Designing a minibinder against a halobacterial 5'-nucleotidase domain

The target is a 5'-nucleotidase C-terminal domain-containing protein from Halobacteria.

Target sequence: MVATVAEPIERTEVACFHGESRVGNFVADAYRWATDADVGLQNSGGIRSGPSLAGDVTVGDLISLIPFDEPLSIAKVTGRELRELFRQGEGSRLGFGEPDWWHAHLSGARIEYERATDTLTEATVGGEAIDPERTYRLALADYLLHSDDEFPAVGMDHRVETIRTQYEILADYARCEGIDPAVEGRVRHL

Starting binder: MYLFHMPDGEFRLYDAETGELRPLKPHSRISDVRPVPPEDRAEFDAVAARHGLPPPSYVMRVRVND

The two are predicted to dock like this:
């Protein structure tokens, strides 16, 4: 047992693909916590469905959430690239899933996205407007740096560090900080 | 199907109907992932042993939609 969860945290398709969610926030928070990155990013498809996280959560439960032997990496991106990454959370351009799905779970950032114009009407990191010229540290699954489909604004040339596997980071975060994520307006769709 | 988490961190898929145990492919479509309780582990430890592998650290029941 690594933590106790009083209110069940769902891992359904809705919780993963239909905007900001408690499970997505938990994962992205763990990534940012472990790396001290400016932003944590988890793609929705990396979180696998299964029973809600509830009660006495174990390492096995967290492995079941992201059951891949994949490391977490830190990328350095410009603010301009980061804004593009946030837009790329929109699912209508992907060759899989549903067009109305959202694919970016975030920590350390707050965005408002308008689908009709494909624009970010708000994008902040640490409560401040994104400086398009500044370099930001982004914690994300190393898998995404190899992807041509998901988040193509970031690639292998942005990687600066690879650390431990994603589920090990979830377990460490849960042991240290507990599991108590909330939806708080990190991603708002217009 | 059953997903084995091996002590070295690798994942392998076990098909109980065919007896096949193979490495998890990077793009496998797995869903409905739930841990097998520790009391139910003995048969899966035996599967790993038959393939010359150490006992898995965890075993999970999964659906695979490849």
């Amino acid at each position: 047992m690594v933590a106790t969860v009083a209110e069940p945290i769902e891992r359904t398709e809705v919780a993963c693909f239909h905007g900001e969610s408690r499970v997505g926030n938990f994962v992205a928070d763990a990534y940012r916590w472990a790396t001290d990155a400016d932003v944590g990013l988890q793609n929705s498809g990396g979180i696998r469905s299964g029973p809600s996280l509830a009660g006495d959560v174990t390492v096995g439960d967290l492995i079941s959430l992201i059951p891949f032997d994949e490391p977490l990496s830190i990328a350095k991106v410009t603010g301009r690239e980061l804004r593009e990454l946030f837009r790329q959370g929109e699912g209508s351009r992907l060759g899989f899933g549903e067009p109305d799905w959202w694919h970016a779970h975030l920590s350390g950032a707050r965005i408002e996205y308008e689908r009709a114009t494909d624009t970010l009407t708000e994008a902040t990191v640490g409560g401040e407007a994104i400086d398009p010229e500044r370099t930001y540290r982004l914690a994300l699954a190393d898998y995404l740096l190899h992807s041509d489909d998901e988040f193509p604004a970031v690639g292998m040339d942005h990687r600066v560090e690879t650390i431990r596997t994603q589920y090990e980071i979830l377990a460490d975060y849960a042991r240290c900080e507990g599991i108590d994520p909330a939806v708080e307006g990190r991603v708002r769709h217009l | 199907m059953y997903l084995f988490h091996m002590p070295d961190g690798e994942f392998r898929l076990y098909d109980a109907e065919t007896g096949e145990l193979r490495p998890l492919k990077p793009h496998s479509r797995i869903s409905d992932v739930r841990p097998v309780p520790p009391e139910d582990r003995a048969e899966f430890d035996a599967v790993a042993a038959r393939h010359g592998l150490p006992p898995p650290s965890y075993v999970m029941r999964v659906r695979v939609n490849d």

All structures here are predicted, and every effect on binding is computed from them rather than measured.

The first variant makes two binder replacements, I30V and R34E, and due to the pair the predicted interaction is undermined. In the starting design, loop residue I30 lies against target R48 and P67 and hydrogen-bonds to R48 through its backbone, while binder R34 rests on target P51. The variant cannot be placed reliably, and either the shorter side chain or the reversed charge could be responsible.

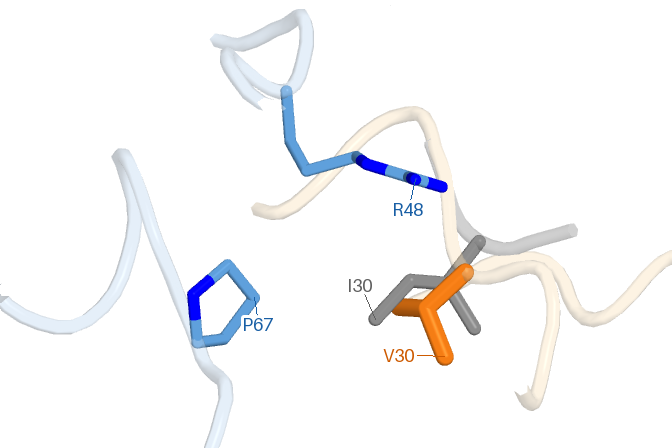
I30V beside target R48 and P67, with the old side chain in gray, the new one in orange and target residues in blue. Throughout, dashed lines are the polar contacts of just the one model drawn; only those that persist from model to model count as bonds in the text.

The outcome of G9M with R29E is a predicted loss of binding. Binder G9, in the second strand, only grazes target D69 and Y167, and binder R29 only grazes target R48. Methionine may crowd a spot suited to glycine, but with no trustworthy model of this complex, that remains a guess.

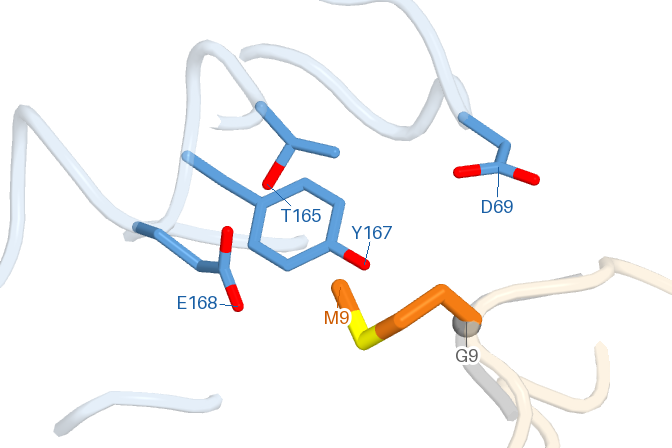
G9M laid onto the earlier design's pose, near target D69, T165, Y167 and E168.

V33P appears to impair predicted binding. Binder V33 makes a main-chain hydrogen bond with target S49 and leans on target S64, whereas the proline variant finds no dependable placement. Proline lacks an amide hydrogen and restricts the backbone, so it probably disrupts the loop's pairing with S49.

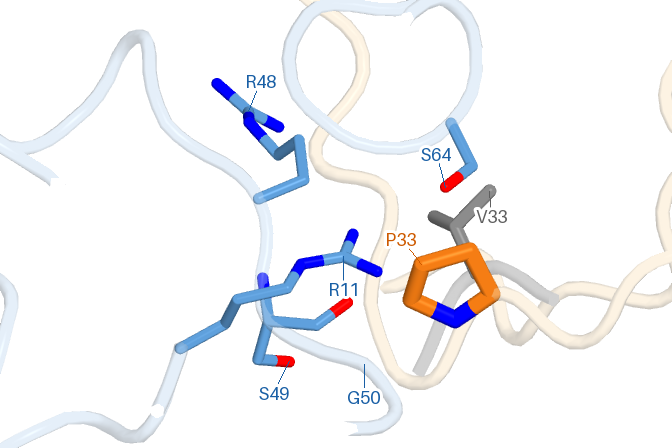
V33P laid onto the earlier design's pose, with target R48, S49, G50 and S64 nearby.

Due to E10D and R29Y together, the modelled interaction is undermined. Binder E10, in the second strand, merely brushes target D69, and R29 is similarly peripheral to target R48. The variant's position is uncertain, and such faint contacts do not explain the loss.

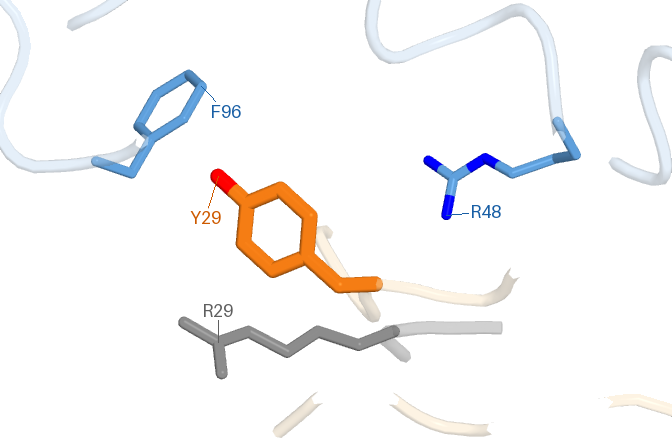
R29Y near target R48 and F96.

The outcome of E10N with Y58M is no real change in predicted binding. Binder N10 still skims target D69. In the fourth strand, Y58 covers target V59, G60 and I63; methionine keeps G60 and I63 but lets go of V59. Elsewhere, binder L24 picks up target F68 while binder I30 leaves P67. A flexible hydrophobic chain seems able to do much of the ring's job, at least in this combination. The starting design remains the running best.

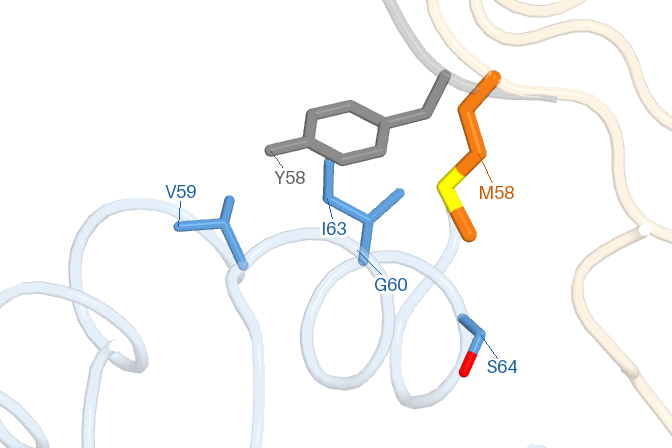
Y58M beside target V59, G60, I63 and S64.

I30V, now on its own, appears to weaken binding in the prediction. Valine is just one carbon smaller, yet the complex can no longer be modelled with confidence. Isoleucine's extra reach toward target R48 and P67 may help seat the loop, and this replacement could have been enough to cause the first variant's loss.

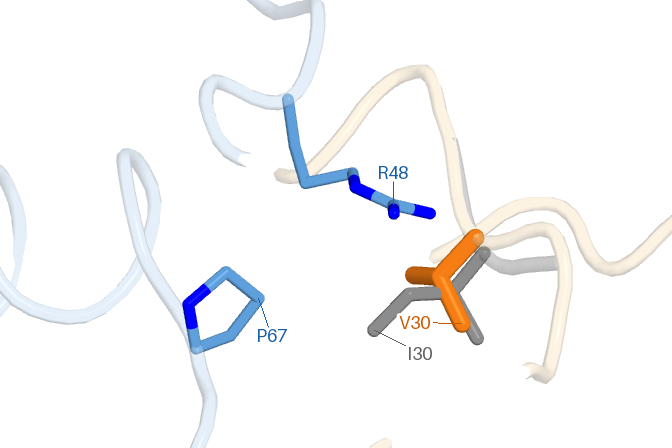
I30V next to target R48 and P67.

Due to E10R, the predicted interaction is reinforced. Both the old and the new side chain make only glancing contact with target D69, so the contacts show no cause. A plausible one is electrostatic, since a negative charge near the aspartate becomes a positive one. E10R enters the running best.

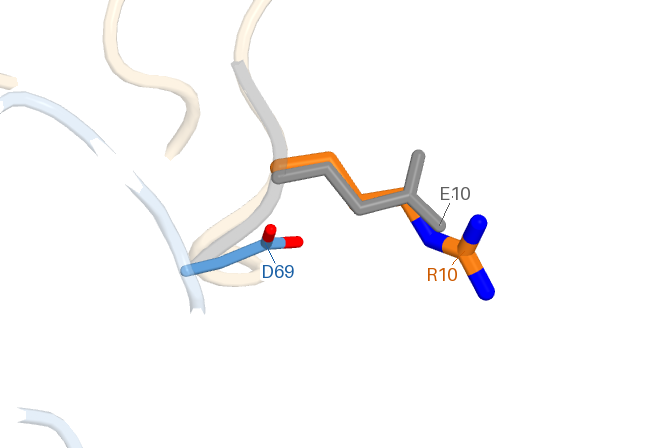
E10R near target D69.

The outcome of R22E with D32E is a computed gain in binding. Binder position 22, in the third strand, has no lasting contact with the target as either residue. In the loop, D32 already hydrogen-bonds to target S49 through the backbone, and E32 keeps that arrangement while adding a side-chain hydrogen bond to the serine. The longer reach may help, although the two replacements are not tested separately. Both are carried forward.

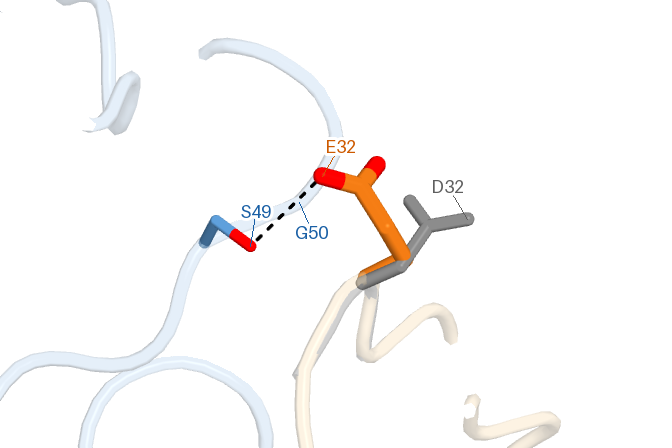
D32E alongside target S49 and G50.

R34E by itself appears to impair predicted binding severely. Binder R34 lies against target P51, and with glutamate there the binder has no convincing position. Arginine's long aliphatic stem suits a proline ring, and its charge may also suit a target so rich in acidic residues.

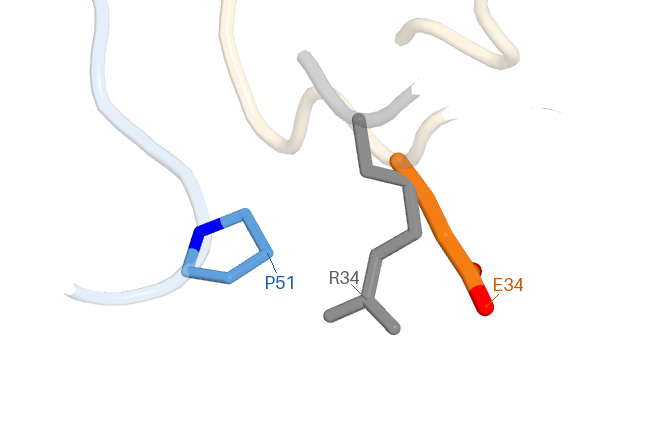
R34E laid onto the earlier design's pose, beside target P51.

Due to H5R and R10E, the computed interaction is undermined. In the binder's first strand, R5 reproduces the histidine's packing against target I63 and Y167 and its hydrogen bond to Y167. Binder E10 stays at the fringe of target D69, while L24 gains target F68 and I30 loses target P67. Undoing the helpful E10R could account for the decline, so H5R cannot be judged separately.

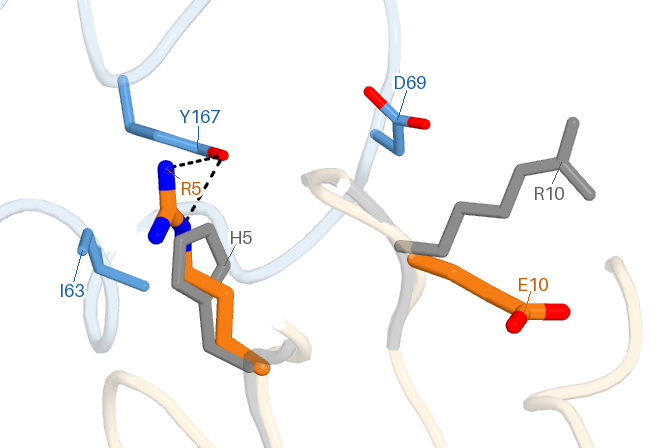
H5R and R10E with target I63, D69 and Y167.

The outcome of E32N with R34E is a large predicted loss of binding. Binder N32 preserves the hydrogen bonds to target S49, and E34 still meets target P51, so the contacts do not explain it. R34E alone was similarly damaging and is the likely cause. Since the P51 contact survives here, charge may matter more than simply touching the proline.

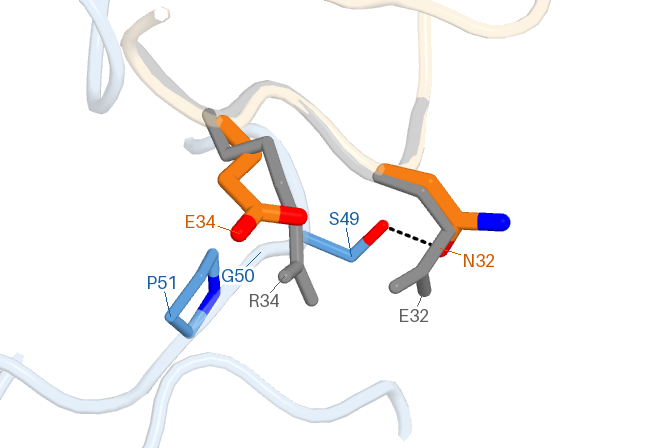
E32N and R34E beside target S49, G50 and P51.

L3F with Y58Q appears to reduce predicted binding sharply. Binder L3, in the first strand, sits against target P67, and Y58 covers the helical patch at target V59, G60 and I63. No reliable complex emerges. Phenylalanine may be too bulky beside the proline, or glutamine too polar for a patch where methionine was tolerated.

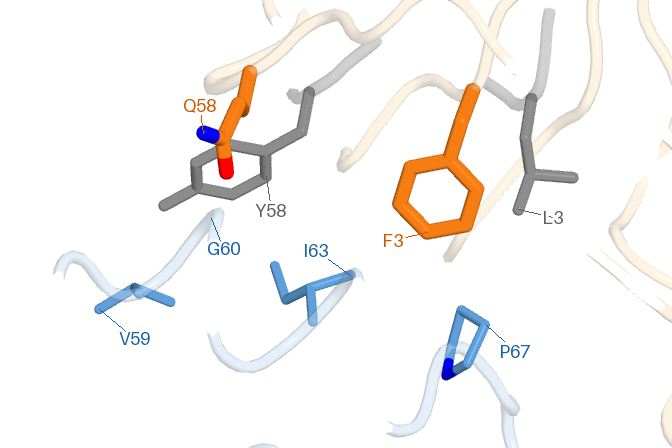
Y58Q and L3F with target V59, G60, I63 and P67.

Due to S31A and M60F, the modelled interaction is reinforced. Binder position 31 only brushes target S49, before and after. In the fourth strand, binder M60 contacts target I63 and S64, and F60 extends that coverage to target G60. Glycine leaves the helix surface open to a flat ring, which may explain the gain, though S31A could contribute. Binder L24 also gains target F68, while H5 loses its packing against target Y167, P35 leaves target S64, and E32 loses its side-chain bond to target S49. Both replacements join the running best.

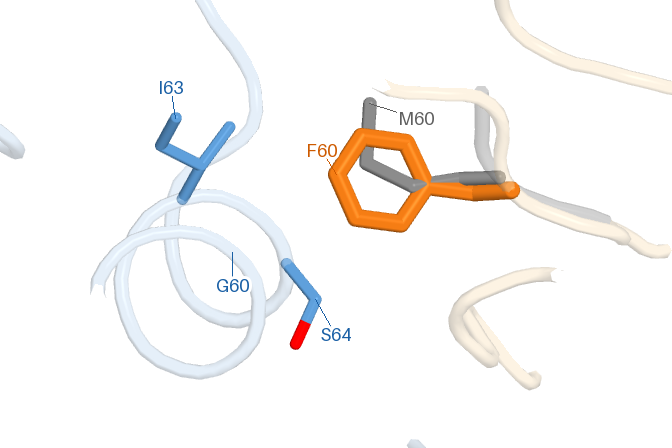
M60F against target G60, I63 and S64.

The outcome of R12Y is a gain in predicted binding. Neither residue at this second-strand position of the binder touches the target consistently, but binder E32 recovers its side-chain hydrogen bond to target S49. The effect is presumably indirect, perhaps because tyrosine, which favors strands, steadies the binder's sheet. R12Y is kept.

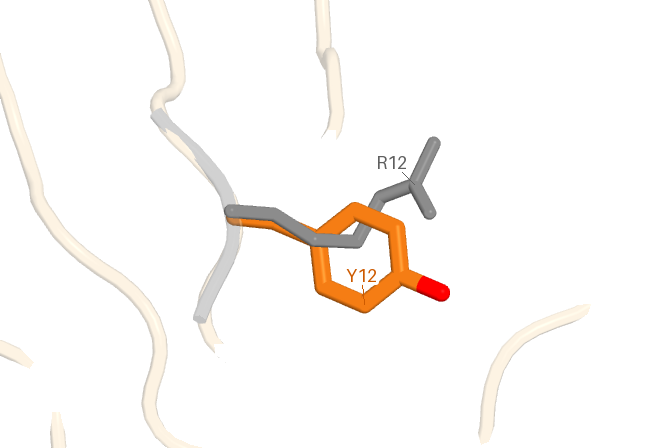
R12Y, with no target residue close enough to be drawn.

E32H with Y58W appears to impair modelled binding greatly. The binder shifts on the target: H32 gives up the hydrogen bonds to target S49, W58 trades the target's V59, G60 and I63 for R48, and binder H27 comes away from target Y143. Tryptophan may be too large for the helical patch, or histidine may unsettle the loop; the pair cannot be disentangled.

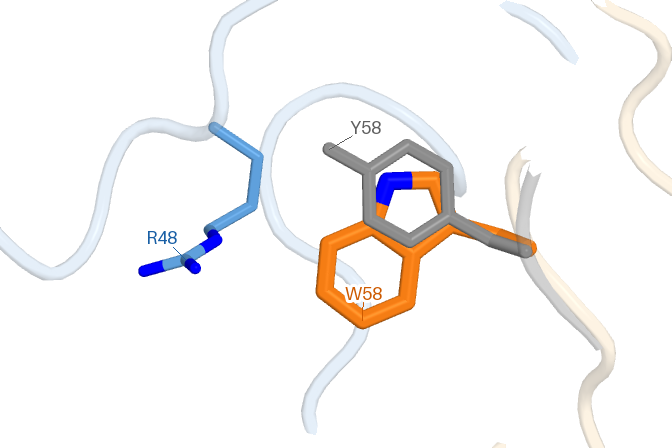
Y58W near target R48, with the old binder laid onto the new pose.

The best design overall carries E10R, R12Y, R22E, S31A, D32E and M60F. It is predicted to bind far better than the starting design, through a confidently modelled interface.

Final binder: MYLFHMPDGRFYLYDAETGELEPLKPHSRIAEVRPVPPEDRAEFDAVAARHGLPPPSYVFRVRVND

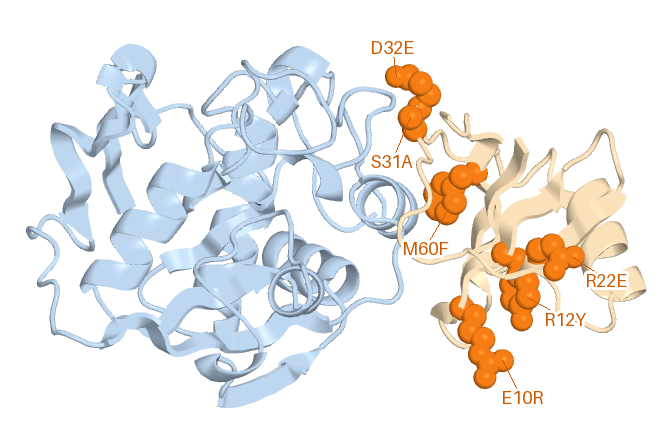
The whole final complex, with the target in pale blue, the binder in pale orange and side chains that differ from the start as orange spheres.

For this target, the predictions favor a hydrophobic sheet face beside a hydrogen-bonding loop. On the sheet, binder Y58 and F60 cover the target helix from V59 to S64. Binder F11, never varied, spans target I63, P67, F68, D69 and Y167, supported by L3 against P67, loop residue L24 against F68, and H5 hydrogen-bonded to Y167. In the loop, the backbones of binder S28 and I30 engage target R48, those of E32 and V33 pair with target S49, and H27 hydrogen-bonds to target Y143.

The clearest predicted preferences are isoleucine over valine at binder position 30, valine over proline at 33, arginine over glutamate at both 10 and 34, and tyrosine over arginine at 12. With less certainty, because they come from paired replacements, the predictions favor a hydrogen-bonding side chain such as glutamate at 32, phenylalanine at 60, and tyrosine or methionine at 58, while warning against glutamine or tryptophan there. Above all, they argue against an acidic residue at binder position 34, beside target P51.